# Reviewing a minibinder interface on Nocardia peptide deformylase

The surface that the binder covered on Nocardia peptide deformylase consisted of a pocket walled by helices and loops, a rim carrying both charged and aromatic side chains, and a neighbouring strand that ran into an exposed turn. The binder was a 64-residue miniprotein with two helices and a C-terminal tail. Every structure and every effect on binding described here came from computation, so they are plausible estimates and none was measured.

Target sequence: MAVRPILIAGDPRLSTPAVPVTEFDAELAAFVEDLFETNTAARGAGLAANQIGDPRAVFVYDLMTADGRRRGYVINPSIETSEIPETMPHPDDDSEGCLSVPGEWFPTGRADWAEVSGVDVHNQPVIVSGTGYLARCLQHETDHLLGHLYLDRLIGRNQRAAKKMIKANGWTEAGRSWLPGQDADPFHD

Starting binder sequence: MNPEDMSFEELYAELERLSELVAELSASDDDDDDTRRRRRYYKRQFDYIMRYILRNLRHEIERY

Predicted complex (target, then binder):
Amino acid sequence: MAVRPILIAGDPRLSTPAVPVTEFDAELAAFVEDLFETNTAARGAGLAANQIGDPRAVFVYDLMTADGRRRGYVINPSIETSEIPETMPHPDDDSEGCLSVPGEWFPTGRADWAEVSGVDVHNQPVIVSGTGYLARCLQHETDHLLGHLYLDRLIGRNQRAAKKMIKANGWTEAGRSWLPGQDADPFHD
Amino acid sequence: MNPEDMSFEELYAELERLSELVAELSASDDDDDDTRRRRRYYKRQFDYIMRYILRNLRHEIERY
């Protein structure tokens, strides 16, 4: 069980589609625990395996909703959503951030409802669905496993601002990461 | 309640409290008007606080 470094934009593993899990063993279970520990140390609502350099199709989520804390993981996910609005997302209501794009937030269009289906570490079916904050998390984490950052969904001035931000931070090349709980929190301040 | 006067820790504790109340009312077999009205009220309060956090304190919570 270990907190792992979180890769920052520019690393090709963040743009590489995940590989389906075919071996359901104790090592997989230990890896899921590493995702949870890393997510907790990062104060994340969710974390995908490729954000810590693993190619497997796994994400975790851990966030509060009106119906209680929603904490779990999905292996080999597939997603269904309601319609994603084509209008400009609202800067006050639709902002989204990413542990791999630290210290930045952009208005991002997401569906209001999402449902993810997959399996657990015993290869048994799991399903998680929600609205709002949970739906955004589920869509965000599934996108990671498809090799996409939320920046890929930005439109208009937000897309241009994100490109400028990437260039200004040098996030066009691999080799940058941050270790939650050891490195300074890049979102604080 | 005024979220502007509360720390993130206080706001999050209130979210936990409200979510527990909603869960209790949702688990009840009593489906009368009062139970439904109270559940809606606590859900609205939860949503109000969550929206405040996501608008003003996103660095604490909106990280994927």
């Amino acid at each position: 069980m270990a907190v792992r470094p979180i890769l920052i934009a520019g690393d090709p593993r963040l743009s590489t589609p995940a590989v389906p899990v075919t071996e359901f063993d104790a090592e997989l279970a230990a890896f899921v625990e590493d995702l949870f520990e890393t997510n907790t140390a990062a104060r994340g609502a969710g974390l995908a395996a490729n954000q810590i350099g693993d190619p497997r199709a796994v994400f975790v989520y851990d966030l509060m909703t009106a119906d209680g804390r929603r904490r779990g993981y999905v292996i080999n996910p597939s997603i269904e959503t309601s319609e994603i609005p084509e209008t400009m997302p609202h800067p006050d209501d639709d902002s989204e951030g990413c542990l791999s794009v630290p210290g930045e937030w952009f208005p991002t269009g997401r569906a209001d409802w999402a449902e993810v289906s997959g399996v657990d570490v015993h290869n048994q079916p799991v399903i998680v669905s929600g609205t709002g904050y949970l739906a955004r998390c589920l869509q965000h984490e599934t996108d990671h496993l498809l090799g996409h950052l939320y920046l890929d969904r930005l439109i208009g001035r937000n897309q241009r601002a994100a490109k400028k931000m990437i260039k200004a931070n040098g996030w066009t090349e691999a080799g940058r990461s941050w270790l939650p709980g050891q490195d300074a929190d890049p979102f604080h301040d | 309640m005024n979220p502007e006067d509360m720390s993130f820790e206080e706001l999050y504790a209130e979210l936990e409290r409200l979510s527990e109340l909603v869960a209790e009312l949702s688990a009840s077999d009593d489906d009368d008007d009062d139970t439904r009205r109270r559940r809606r009220y606590y859900k609205r309060q939860f949503d109000y606080i969550m929206r405040y956090i996501l608008r003003n304190l996103r660095h604490e919570i909106e990280r994927y």

In the starting model, the binder's helices lay against the target's M64, T65, A66 and D67, while the end of the second helix approached the target's acidic D92 and D93. The tail passed the target's W105 and ended in the pocket lined by Y133, R136, C137 and H140. Each candidate was made from the current lead, initially the starting design, and compared with it. All mutations refer to the binder.

## The acidic rim, the tail and the pocket

The first candidate, R51->K in the second helix, was predicted to be tolerated, with no real change. The arginine had formed a salt bridge with the target's D93, which the shorter lysine only grazed. That bridge was probably dispensable, perhaps because the binder's R55 also paired with D93. The starting design remained the lead.

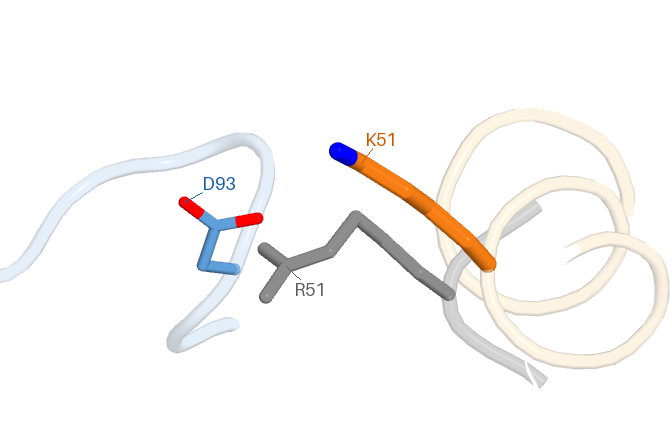
R51->K is shown beside the target's D93, with the old side chain in gray, the new one in orange and target residues in blue. Here and below, any dashes link polar atoms that lie close in one sampled model; the description keeps to bonds found in a majority of the models.

Reversing a charge in the tail with E62->R was also predicted to be neutral. The glutamate's backbone hydrogen bond to the target's W105 gave way to arginine contacts with the target's R43, G44 and A45, and the binder's M50 left the target's Y133. The gains and losses may have balanced, and the mutation was not kept.

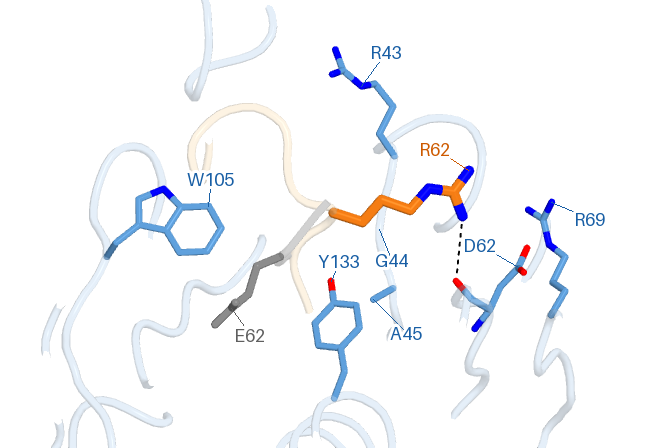
E62->R is shown with the target's R43, G44, A45, W105 and Y133 among the surrounding residues.

At the tip of the tail, Y64->L was predicted to be advantageous. Leucine touched the same target residues as tyrosine had: A45, E96, Y133, R136, C137 and H140. Backbone hydrogen bonds to the target's Q51, G97 and H140 were lost, while the binder's E62 shifted toward the target's A45, L63 and M64. The contacts did not fully explain the gain, although a smaller aliphatic side chain may have fitted the pocket more easily. This candidate became the current lead.

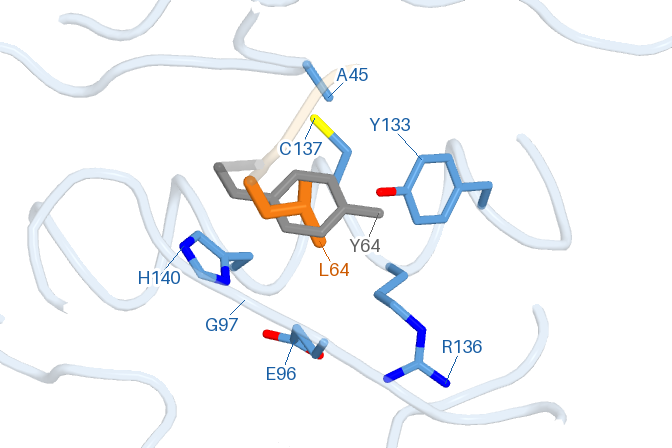
Y64->L is shown among the target's A45, E96, G97, Y133, R136, C137 and H140.

The pair E62->P and R63->P was predicted to make little difference. Binder P62 rested against the target's G44 and A45 and retained a backbone hydrogen bond to Y133. Binder P63 gave up the arginine's salt bridge with the target's D185, but kept the backbone bond to A45 and lay against L99, W105 and F187. The tail thus appeared able to trade polar contacts for nonpolar ones. The lead was unchanged.

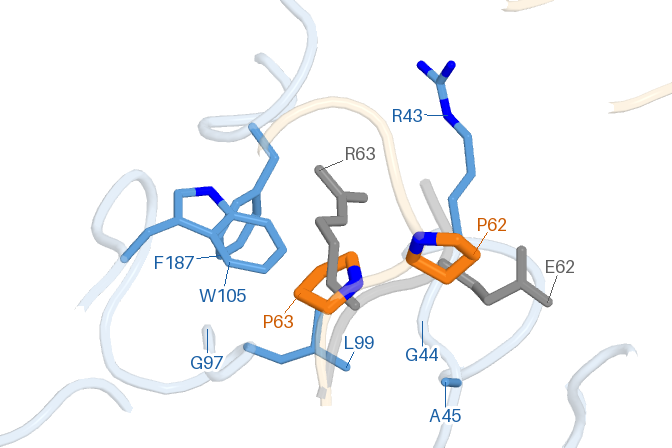
E62->P and R63->P are shown with the target's R43, G44, A45, G97, L99, W105 and F187.

## The helices and the target's exposed turn

A candidate combining A23->V, L54->H and I61->F was predicted to be advantageous. The clearest new contact was in the second helix, where H54 met the target's Y133 and leucine had had no steady partner. Binder V23, in the first helix, only brushed the target's D67 and G68, and F61 in the tail stayed at the fringe of the target's R43 and M64. The binder's S19 also gained hydrogen bonds to the backbone of the target's T65 and G68. No single mutation could be credited, and all three entered the lead.

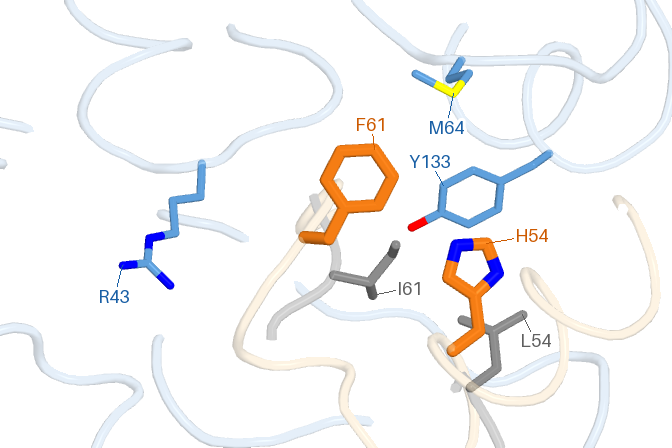
L54->H and I61->F are shown with the target's R43, M64 and Y133.

K43->M, in the second helix, was predicted to be tolerated without benefit. Lysine had lain against the target's A66 and formed a salt bridge with D67. Methionine preserved only the A66 contact, which suggested that a long side chain could do the job without a charge. The lead kept its lysine.

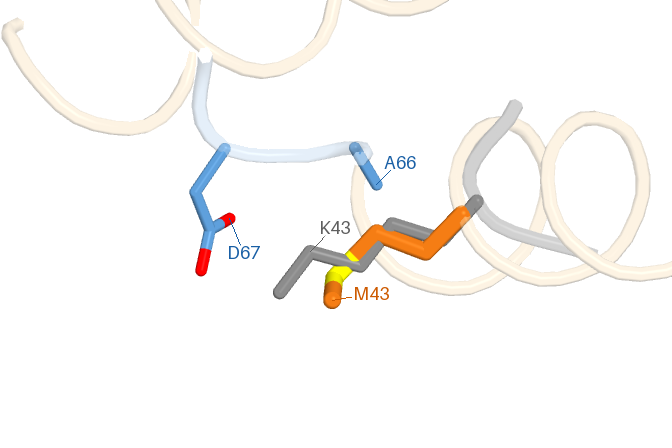
K43->M is shown beside the target's A66 and D67.

For K43->D, the prediction was severely damaging. Aspartate scarcely reached the target's A66 and replaced the partner of D67 with a like charge. The binder's S19 also lost its bond to the target's T65, and H54 left the target's Y133. Since methionine had been tolerated, the missing bridge alone was an unlikely cause; short reach combined with repulsion fitted better. The mutation was discarded.

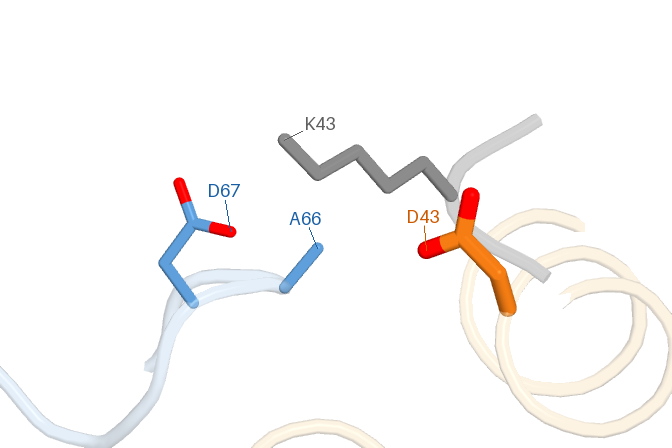
K43->D is shown beside the target's A66 and D67.

## The tail's path along the rim

Together, H54->L, E62->M and R63->L were predicted to be neutral. Leucine at binder position 54 touched the target's Y133 just as histidine had. Binder M62 lay along the target's R43, G44 and A45. Binder L63 lost the D185 salt bridge but sat against the target's G97, L99, W105 and F187, with its backbone still bonded to A45. As with the prolines, nonpolar side chains seemed acceptable along this stretch. None of these mutations was carried forward.

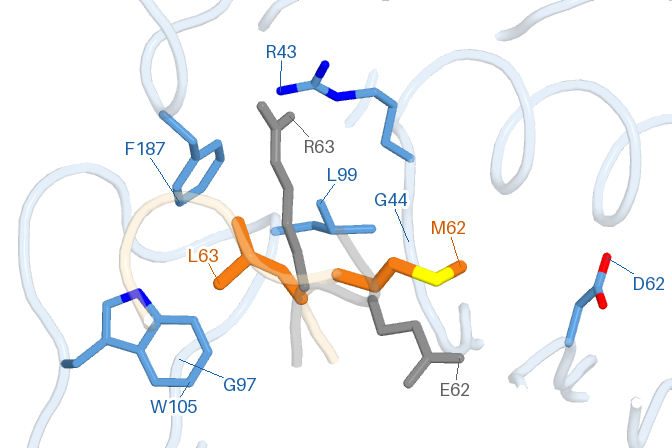
E62->M and R63->L are shown with the target's R43, G44, G97, L99, W105 and F187.

The combination of V22->F, R55->K and E62->R was predicted to be damaging. In the first helix, valine had fitted against the target's A66, whereas the bulkier phenylalanine only skimmed A66 and D67. Binder K55 stayed against the target's D92 but lost the salt bridge to D93, and the binder's K43 lost its bridge to the target's D67. A new bridge from binder R62 to the target's D62 evidently did not compensate. E62->R had been neutral in an earlier background, which cast some suspicion on the other two mutations without isolating either. The lead stood.

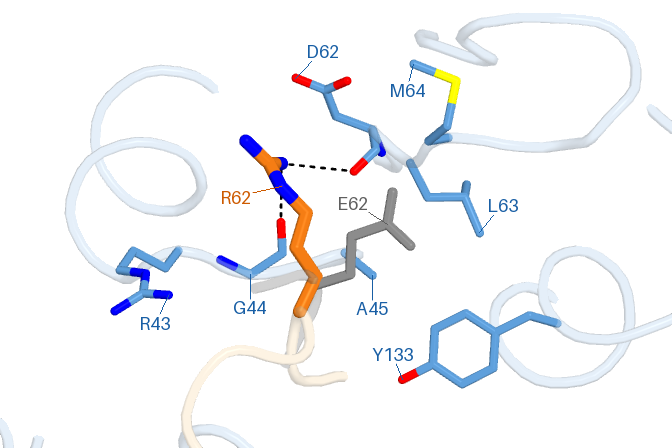
E62->R is shown with the target's R43, G44, A45, D62, L63, M64 and Y133.

## The second helix against the target's strand and turn

K43->N was predicted to be damaging and was not kept. Asparagine made only glancing contact with the target's A66 and D67, and the binder's V22 also came away from A66. Like methionine it was uncharged, but like aspartate it was short. The series therefore suggested that length mattered at this position, and that a negative charge added a further penalty.

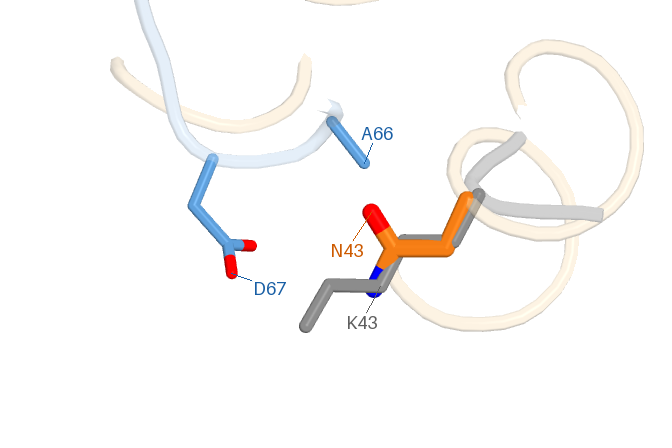
K43->N is shown beside the target's A66 and D67.

One helical turn along, F46->L was predicted to be damaging as well. The phenylalanine ring had spanned the target's M64, T65 and A66, while leucine reached only A66. The binder's M50 picked up contacts with M64 and T65, but its Y12 and E16 both lost the target's M64. A broad ring probably seated the helices on this strand in a way that leucine could not. Phenylalanine stayed in the lead.

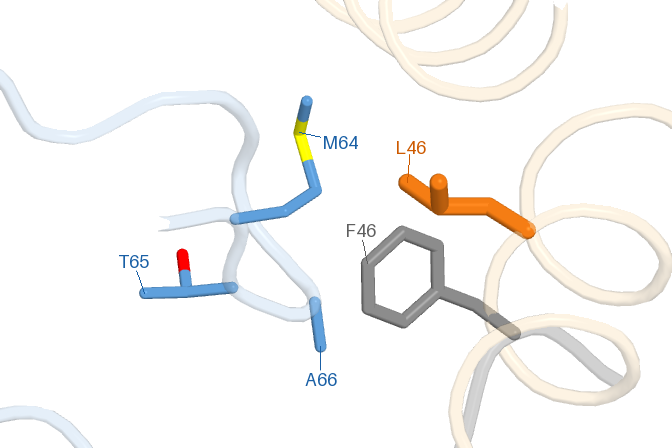
F46->L is shown against the target's M64, T65 and A66.

## Between the target's W105 and Y133

On its own, E62->P was predicted to be advantageous. Proline gave up the glutamate's hydrogen bonds to the backbone of the target's R43 and M64, kept the backbone bond to Y133, and settled against G44 and A45. Next to it, the binder's F61 now touched both W105 and Y133 of the target. Proline restricts backbone motion, so it may have held the tail in a shape that presented that ring well. The earlier neutral proline pair had been tried before F61 was present, consistent with this idea but not proof of it. This candidate became the current lead.

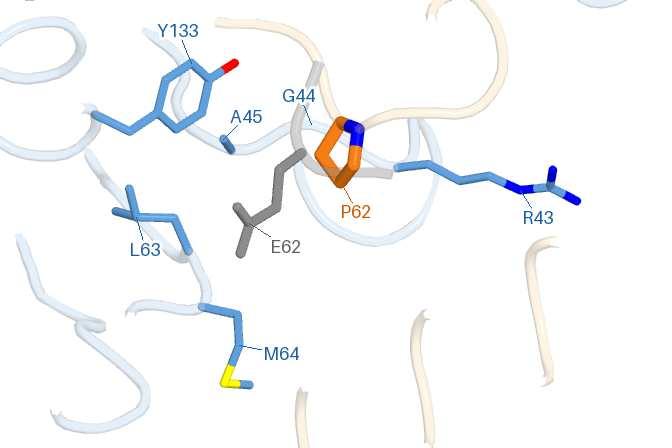
E62->P is shown with the target's R43, G44, A45, L63, M64 and Y133.

M50->F together with H59->K gave another change predicted to be advantageous. In the second helix, methionine had been only marginally in contact with the target's M64, whereas phenylalanine lay against Y133. Lysine in the tail retained the histidine's backbone hydrogen bond to the target's H188. The binder's H54 gained contacts with the target's D93 and S95, including a hydrogen bond to the S95 backbone. The added aromatic contact was a plausible cause, but the mutations were not tested separately. Both were carried forward.

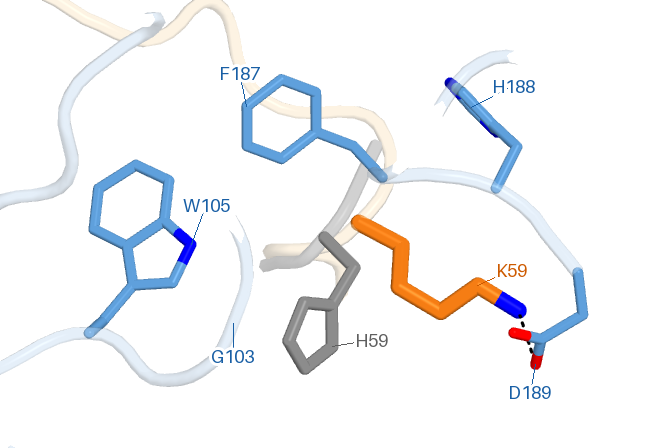
H59->K is shown with the target's G103, W105, F187, H188 and D189.

Tried alone, R63->P was predicted to be tolerated, with no gain. Proline lost the arginine's hydrogen bond to the backbone of the target's G103, but preserved the backbone bond to A45 and the contacts with G97, C98, L99, W105 and F187. This position seemed to depend more on its backbone and on covering that patch than on charge. Arginine remained in the lead.

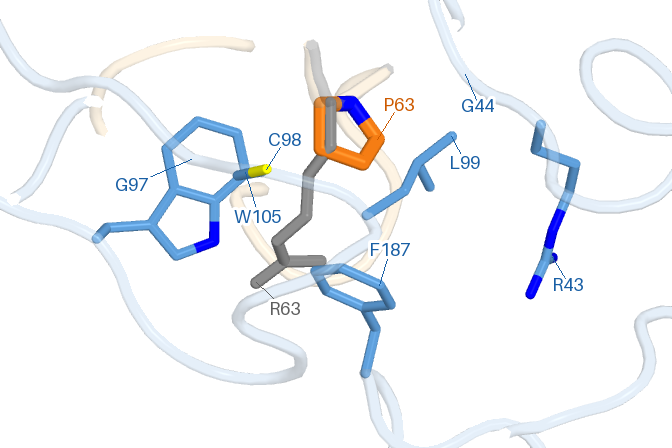
R63->P is shown with the target's G97, C98, L99, W105 and F187 among the nearby residues.

## The helical face and its edges

F46->S was predicted to be strongly damaging and was set aside. Serine touched the target's A66 and hydrogen-bonded to its backbone, but lost the ring's contacts with M64 and T65. The binder's S19 also lost its contact with the target's M64 and its bonds to T65 and G68. The penalty exceeded that seen with leucine in an earlier lead, suggesting that a small polar group was an even poorer substitute for the ring's nonpolar surface.

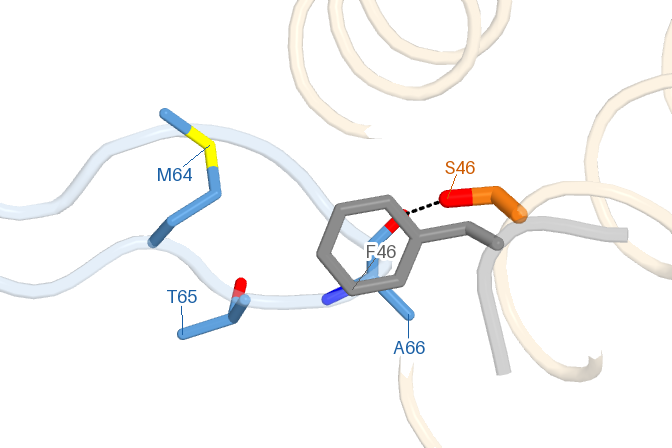
F46->S is shown against the target's M64, T65 and A66.

No appreciable effect was predicted for S26->T in the first helix. Neither side chain made steady contact with the target, so the added methyl group presumably had nothing to engage. The lead did not change.

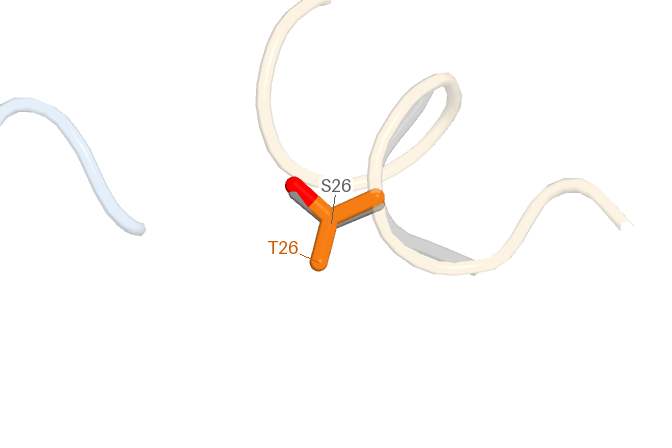
S26->T is shown with no target residue close enough to be drawn.

The combination of N56->H, E60->D and R63->P was predicted to be tolerated and left the lead in place. Binder position 56 had no steady target contact before or after, and either acid at position 60 only brushed the target's H188. Proline again kept the backbone bond to the target's A45 and covered L99, W105 and F187, in keeping with its neutral result alone.

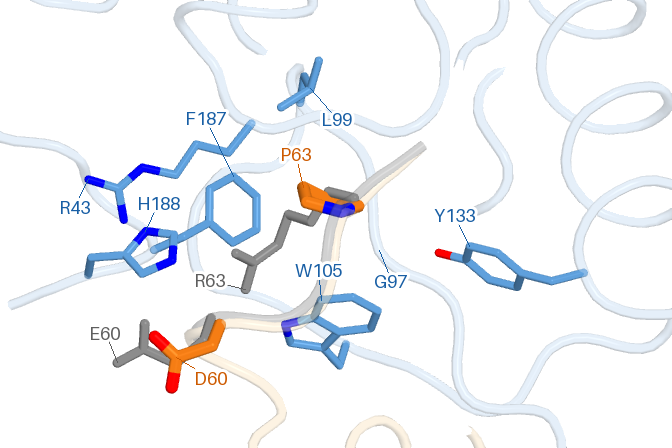
E60->D and R63->P are shown with the target's R43, G97, L99, W105, Y133, F187 and H188.

## The resulting interface

The best design overall was the lead produced by M50->F and H59->K, which also carried A23->V, L54->H, I61->F, E62->P and Y64->L. It was predicted to be far better than the starting design, and its interface was modelled with confidence.

Final binder sequence: MNPEDMSFEELYAELERLSELVVELSASDDDDDDTRRRRRYYKRQFDYIFRYIHRNLRKEFPRL

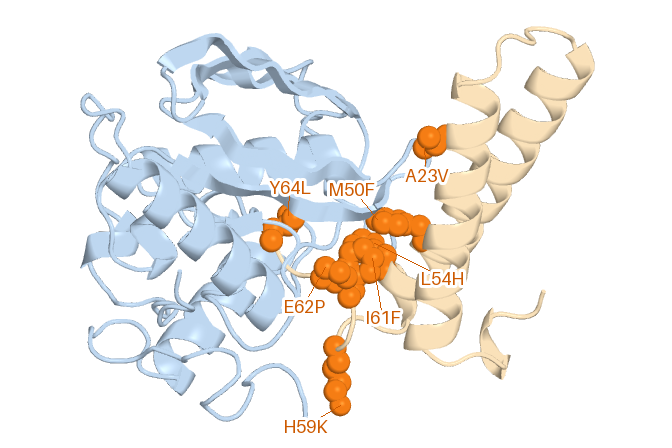
The whole final complex is shown with the target in pale blue, the binder in pale orange and the side chains that differ from the start as orange spheres.

## What the predictions favored on this target

At the target's strand and turn, the predictions favored a broad aromatic ring at binder position 46, covering the target's M64, T65 and A66. Binder position 43 needed a long side chain, lysine or methionine, that reached the target's A66. The binder's S19 supported this region through hydrogen bonds to the target backbone.

In the pocket, leucine was favored over tyrosine at binder position 64, with proline at 62 shaping the approach. The binder's F50 and F61 lay against the target's Y133, with F61 also meeting W105, while binder H54 and R55 engaged the target's D92 to S95 loop. Those roles were less certain, because the positions had been mutated only in groups. Binder position 63 accepted arginine, proline or, in combination, leucine, each bonding through its backbone to the target's A45. Conservative changes at binder positions 26, 51, 56 and 60 made little difference.

The predictions argued most clearly against shrinking the ring at binder position 46, especially to a small polar residue, and against a short side chain at position 43, above all an acidic one facing the target's D67.